Researcher: A tyrosine on a strand stands out at this site, among helical leucines and glutamates. The target is an arthropod trans-1,2-dihydrobenzene-1,2-diol dehydrogenase, possibly just one domain: MATKWGVASAGKISNDFVAAVRGMNSNEHEFVAIAARNLLSAESFASRHHIQKAYGSYEELAVDKEVEVVYIGCINSQYYSLAKLMMENGKHVLLEKPMTLSLKQTKALGEIARKHNRFLMEDSHTRITFEFRNSELSTAAKTFML

The starting antibody Fv, numbered sequentially along each chain, is: VH: DVQLQESGPSLVKPSQTLSLTCSVTGDPITLPYWSWIRKFPGNRLEYMGYVSFSGKTYYNPSLKSRISITRDTSKNQYYLDLNSVTTEDTATYYCANFSGTYWGQGTLVTVSA VL: DIVLTQSPATLSVTPGNSVSLSCRASQSVDIHVHWYQQKSHESPRLLIKATDLRLSGIPSRFSGSGSGTDFTLSINSVETEDFGMYFCQQLSTFPLTFGGGTKLEIK

Here is the predicted structure of the unmutated complex.
């Protein structure tokens, strides 16, 4: 029923995203895992947001079969590698505004999304941008568009 | 529900290796990091280290050369090996998940000649 | 290593009264302190995560506060079932460390 989310990066942007989704007071979204490079940061984030699972690596989040969609809340050069990692492991991805991605990197992510039959969304101040794929959009992606 | 239980010897001789097993029942995939903690006589708790579901480990530097924490995910079991023990290793040993929400019952291990 | 100093070592209290247990860190641990209760012959029971987040099933008479180096576990209207040992743990920096504990005695 509910979309099962993972969160990558335990920073303020991820905190604000989780808080905003929780403020919607909807049963359509469930946060099941958080990952950060620092396990203690992930555990603290999990505690604050009542998330059951915390990982000290993004690779562990990527292989969690309960996780369907990953929000990537970092703003550094890691956007490309994290999005690639998650989609290669069968996750749909929502990016926080990717100000550090080059055009070449953006095109490469689109190709990875198409290859793995996954969608890639960008969350920006003005709109959410979808990367189209061959299958229908998930219920979670449609919910965030509306 | 997740439950943990320690098993192993209650008496170990000095210089031997202390080996304990933590058996986990329930849904271990939701709890990815598992710790060993010990409590000395006199109520001092020491965090010994962890192993993750993926096999990553952390060991307290005070134990680095003597400690090994391993796992067998097919059996849902986690293991502690502490080699070259002395009487100062006498303690109650606990396994717990990393966040501390689940603990085993604890097992007293006495190191004595 | 971060040293956690708990005070008092022993606290005697009449049921119905309120108490505060102190945990002081040797350097800042931000908000990363857990509180445990341990009764005789039992394993530790996590009461409070991250300074003030009470776990489900923990009575509302337990609360936590603090930040940085000074942390407090408060028990409002102590009940006879509350006696035992109380430990704080810091989760800011490895190795994770525990305080020496406070023994809460009823009477």

Modeller: That tyrosine is target Y55, initially contacted by heavy-chain P32 and Y33. Every structure and binding change here comes from a model's prediction, and none is measured.

Researcher: What does heavy-chain F98S, in CDR-H3, do?

Modeller: The predicted effect is strongly negative. The phenylalanine lies against target L39, L40 and E43, while serine leaves the model unable to place the antibody confidently. A small polar group probably cannot cover those leucines.

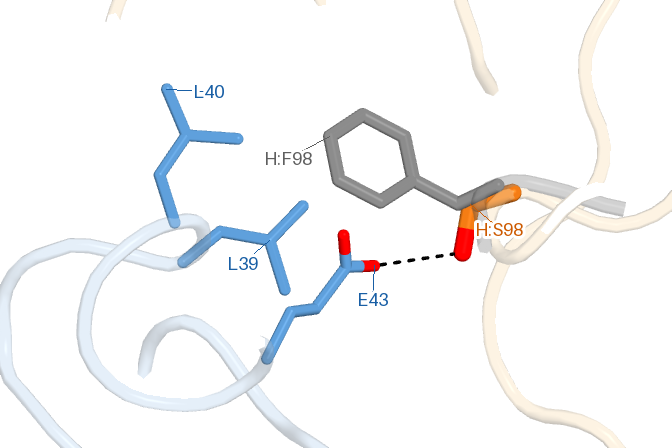
Heavy-chain F98S near target L39, L40 and E43, with the old side chain gray, the new one orange and target residues blue. These views use one predicted model apiece and draw its polar contacts as dashes; the text goes by what most predictions agree on, which may be fewer bonds.

Researcher: And heavy-chain S52T, in CDR-H2?

Modeller: It comes out far behind in the prediction. The serine only grazes target E60, and threonine yields no reliable complex. The extra methyl may crowd the loop, but so light a contact hardly explains the loss.

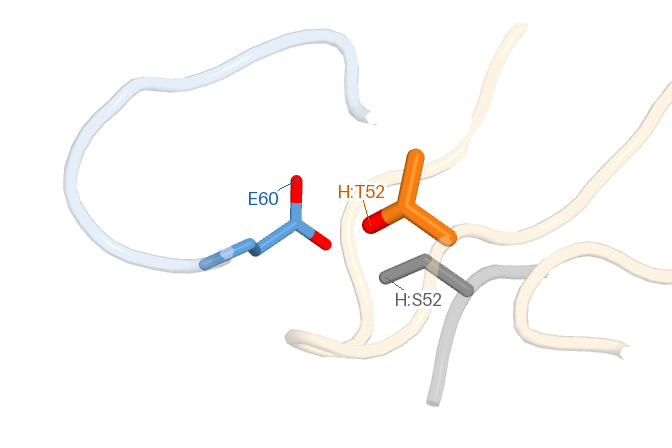
Heavy-chain S52T beside target E60.

Researcher: How about light-chain L96Y, in CDR-L3?

Modeller: It is predicted to impair binding severely. Leucine nestles against target L40, whereas tyrosine leaves the docking uncertain. Its rigid, larger ring may not fit there.

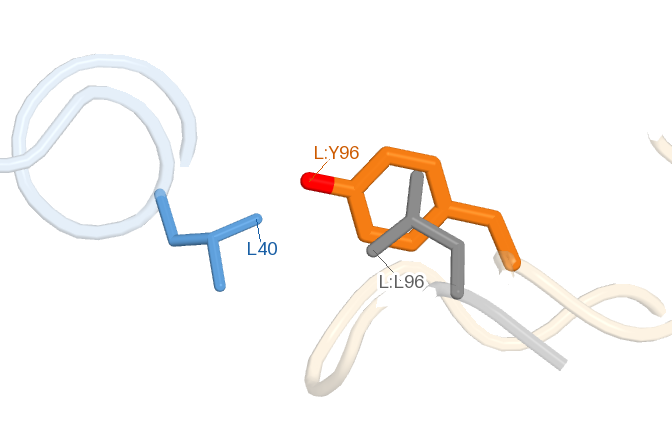
Light-chain L96Y beside target L40.

Researcher: What about heavy-chain Y33Q with S54H?

Modeller: The pair falls far behind in the prediction. Heavy-chain Y33, in CDR-H1, covers target L39 and Y55 and hydrogen-bonds to E60 and the G56 backbone. Heavy-chain S54, in CDR-H2, also bonds to target E60. The variant has no dependable placement. Losing the ring's combined packing and bonding is a plausible cause, but neither mutation is isolated.

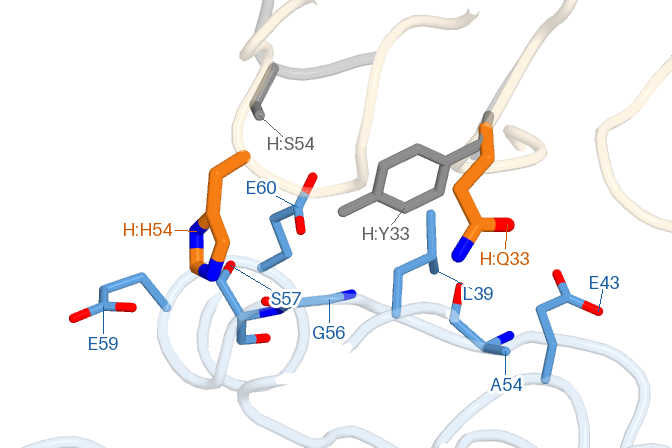
Heavy-chain Y33Q and S54H, laid onto the earlier design's pose, near target L39, G56 and E60.

Researcher: What happens with light-chain L91R, in CDR-L3?

Modeller: It is predicted to improve binding and becomes the working design. The leucine merely brushes target L40, while arginine forms a salt bridge with target E43. That charge pairing seems to outweigh losses at target R48, which gives up its salt bridge with light-chain D52 and its packing with light-chain L53.

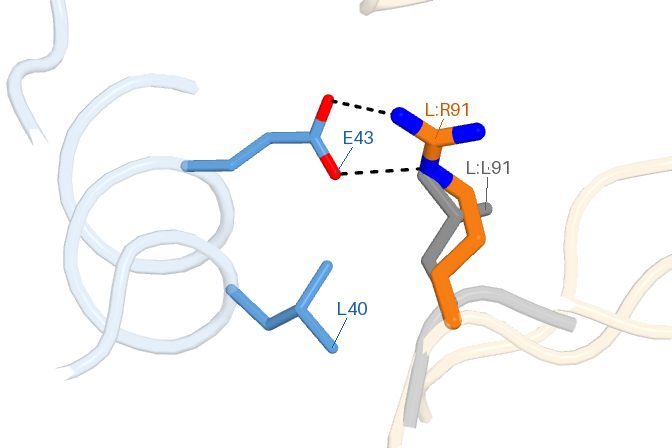
Light-chain L91R near target L40 and E43.

Researcher: And heavy-chain T30N with light-chain T93S?

Modeller: They come out ahead in the prediction, and both join the working design. In CDR-H1, threonine touches target Q52, and asparagine reaches K53 too, a polar setting suited to its amide. Light-chain position 93 skims target L40 either way. Heavy-chain F53 also gains packing against target Y55, E60 and V63. The contacts change on the heavy-chain side, but neither mutation can be credited alone.

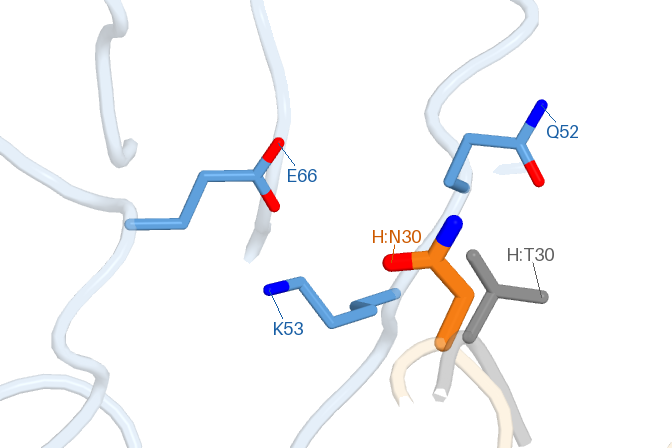
Heavy-chain T30N near target Q52, K53 and E66.

Researcher: How do heavy-chain P32A and S54Y fare?

Modeller: Their predicted effect is sharply negative. Alanine keeps proline's contact with target Y55. The new tyrosine rests on target E60 and V63 but lacks serine's hydrogen bond to E60. Heavy-chain N30 leaves target Q52 and K53, and heavy-chain F53 leaves Y55. Added bulk or the loss of proline's rigidity could be shifting the loops.

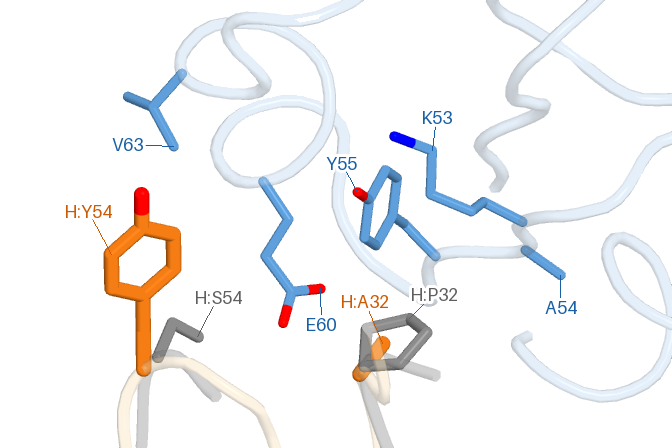
Heavy-chain P32A and S54Y near target Y55, E60 and V63.

Researcher: What about heavy-chain S52F?

Modeller: Predicted binding is greatly impaired. In the working design, this serine hydrogen-bonds to target E60. Phenylalanine touches target Y55 and E60 but cannot make that bond. Heavy-chain N30, Y33 and F53 lose packing on target Q52, E60 and Y55 respectively, suggesting that the ring displaces its neighbours.

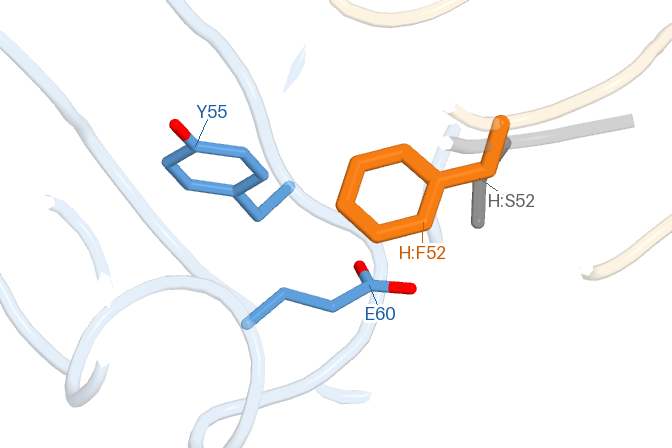
Heavy-chain S52F beside target Y55 and E60.

Researcher: And heavy-chain N30L with F53Y?

Modeller: The predicted effect is neutral, so the working design stands. Leucine only grazes target K53, and tyrosine loses phenylalanine's steady contacts with target Y55, E60 and V63. Possibly in compensation, heavy-chain I29 meets target Q52 and hydrogen-bonds through its backbone to K53, which heavy-chain P32 now touches too.

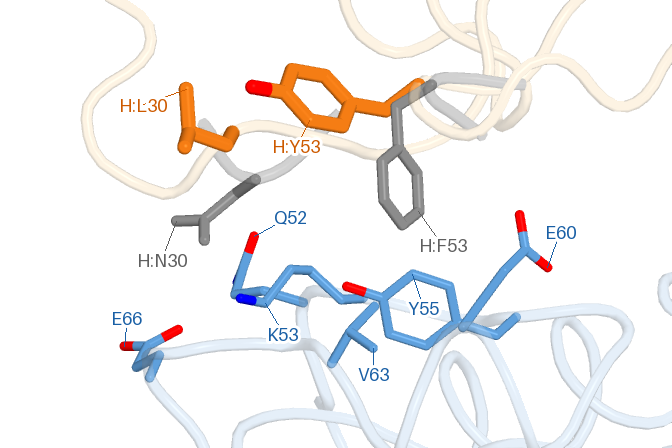
Heavy-chain N30L and F53Y near target Q52, K53, Y55, E60 and V63.

Researcher: How about heavy-chain S52Y with F53R?

Modeller: This variant comes out behind in the prediction. Tyrosine trades serine's hydrogen bond to target E60 for packing on Y55 and E60. Arginine hydrogen-bonds to target Y55 in place of phenylalanine's broader packing. Heavy-chain S54 loses its hold on target E60, and heavy-chain Y33 its packing there. Disturbing that glutamate's partners probably matters, though either mutation could be responsible.

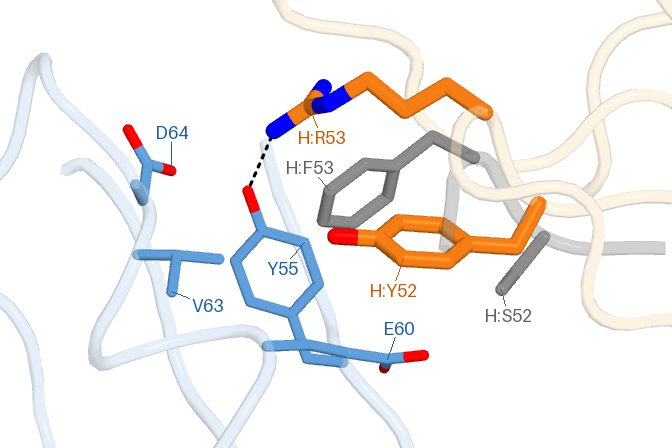
Heavy-chain S52Y and F53R near target Y55, E60 and V63.

Researcher: What does heavy-chain S99D, in CDR-H3, do?

Modeller: Predicted binding is essentially unchanged, and the serine stays. Both residues only brush target E43, perhaps too lightly for the like charges to matter.

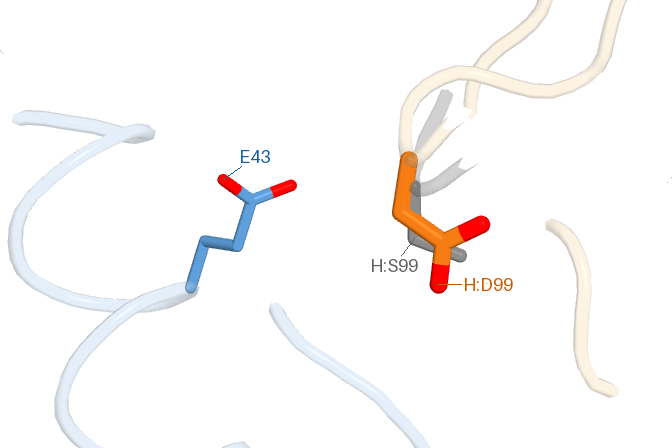
Heavy-chain S99D beside target E43.

Researcher: And heavy-chain S54K with light-chain L96Y?

Modeller: Together they are predicted to impair binding heavily. No trustworthy arrangement replaces the serine's bond to target E60 and the leucine's packing on target L40. Lysine might seem suited to a glutamate, but light-chain L96Y is already damaging alone in the starting design, so lysine's own effect is unclear.

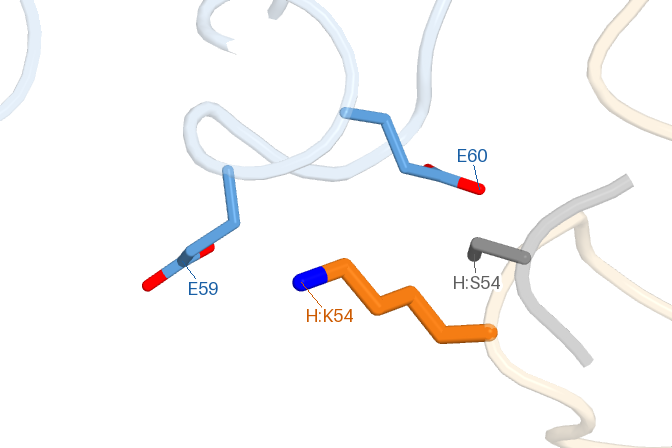
Heavy-chain S54K near target E59 and E60.

Researcher: What about heavy-chain F53Y with F98A?

Modeller: The prediction puts them far behind. The tyrosine again has no stable contact, and alanine leaves target L39 and L40, just grazing E43. Heavy-chain N30 also loses target Q52. Since heavy-chain F53Y is tolerated in another pairing and F98S is damaging alone, the missing ring at heavy-chain 98 is the likelier cause.

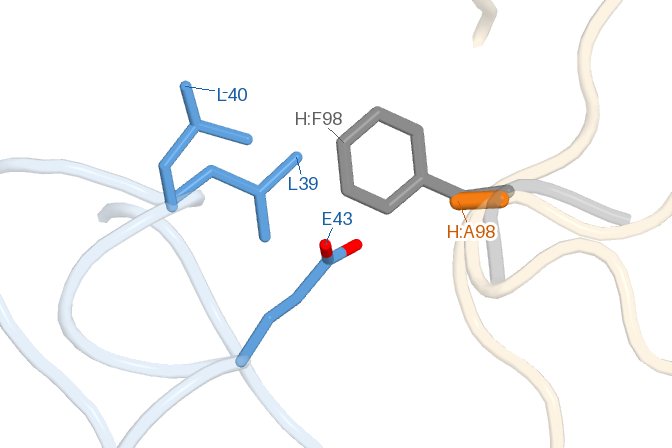
Heavy-chain F98A near target L39, L40 and E43.

Researcher: How does light-chain L53S, in CDR-L2, fare?

Modeller: It comes out level in the prediction and is not kept. Leucine rests on target S47, while serine makes no lasting contact, so this packing apparently contributes little.

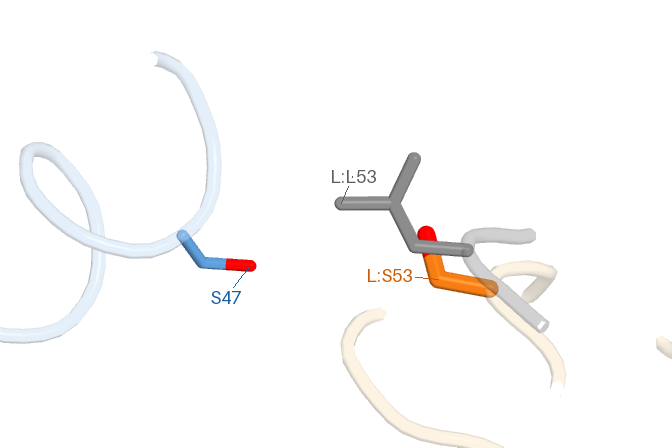
Light-chain L53S beside target S47.

Researcher: And heavy-chain S52K?

Modeller: The predicted effect is negative. Lysine replaces serine's hydrogen bond to target E60 with packing and a salt bridge. However, heavy-chain Y33 loses packing on target E60, and heavy-chain F53 on Y55 and E60. Size seems to count for more than charge here.

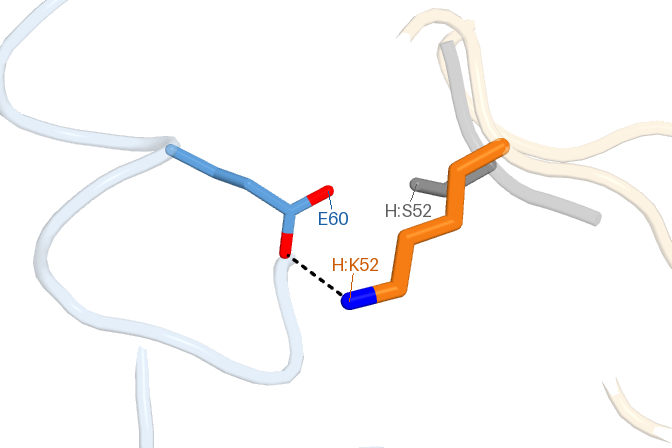
Heavy-chain S52K beside target E60.

Researcher: Which design is best overall?

Modeller: The one carrying heavy-chain T30N and light-chain L91R and T93S. It comes out far ahead of the start in the prediction, with a confidently modelled interface: VH: DVQLQESGPSLVKPSQTLSLTCSVTGDPINLPYWSWIRKFPGNRLEYMGYVSFSGKTYYNPSLKSRISITRDTSKNQYYLDLNSVTTEDTATYYCANFSGTYWGQGTLVTVSA VL: DIVLTQSPATLSVTPGNSVSLSCRASQSVDIHVHWYQQKSHESPRLLIKATDLRLSGIPSRFSGSGSGTDFTLSINSVETEDFGMYFCQQRSSFPLTFGGGTKLEIK

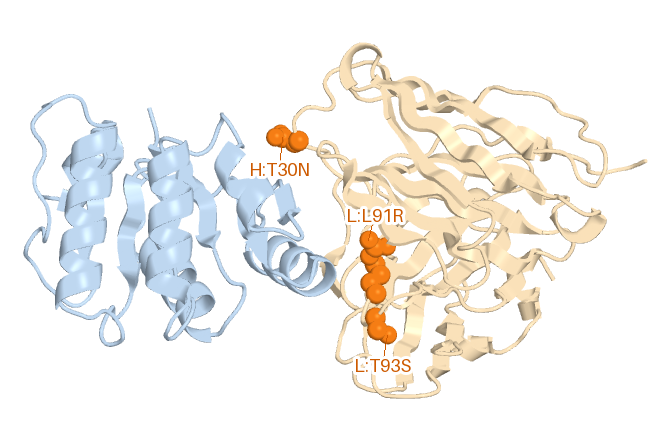
The final complex, with the target pale blue, the binder pale orange and side chains that differ from the start as orange spheres.

Researcher: So what does this target want from a binder?

Modeller: The predictions favor hydrophobic cover for target L39 and L40, from an aromatic ring at heavy-chain 98 and a leucine at light-chain 96. They also favor a positive partner for target E43, supplied by light-chain R91.

Around target Y55 and E60, they favor keeping heavy-chain P32, the packing and hydrogen bonds of Y33, and the small serines at 52 and 54, though only 52 is changed on its own. Contacts with target Q52, K53 and S47 look more adaptable.

The changes to avoid are shrinking heavy-chain 98, putting tyrosine at light-chain 96 and enlarging heavy-chain 52, where even a new salt bridge comes with weaker predicted binding.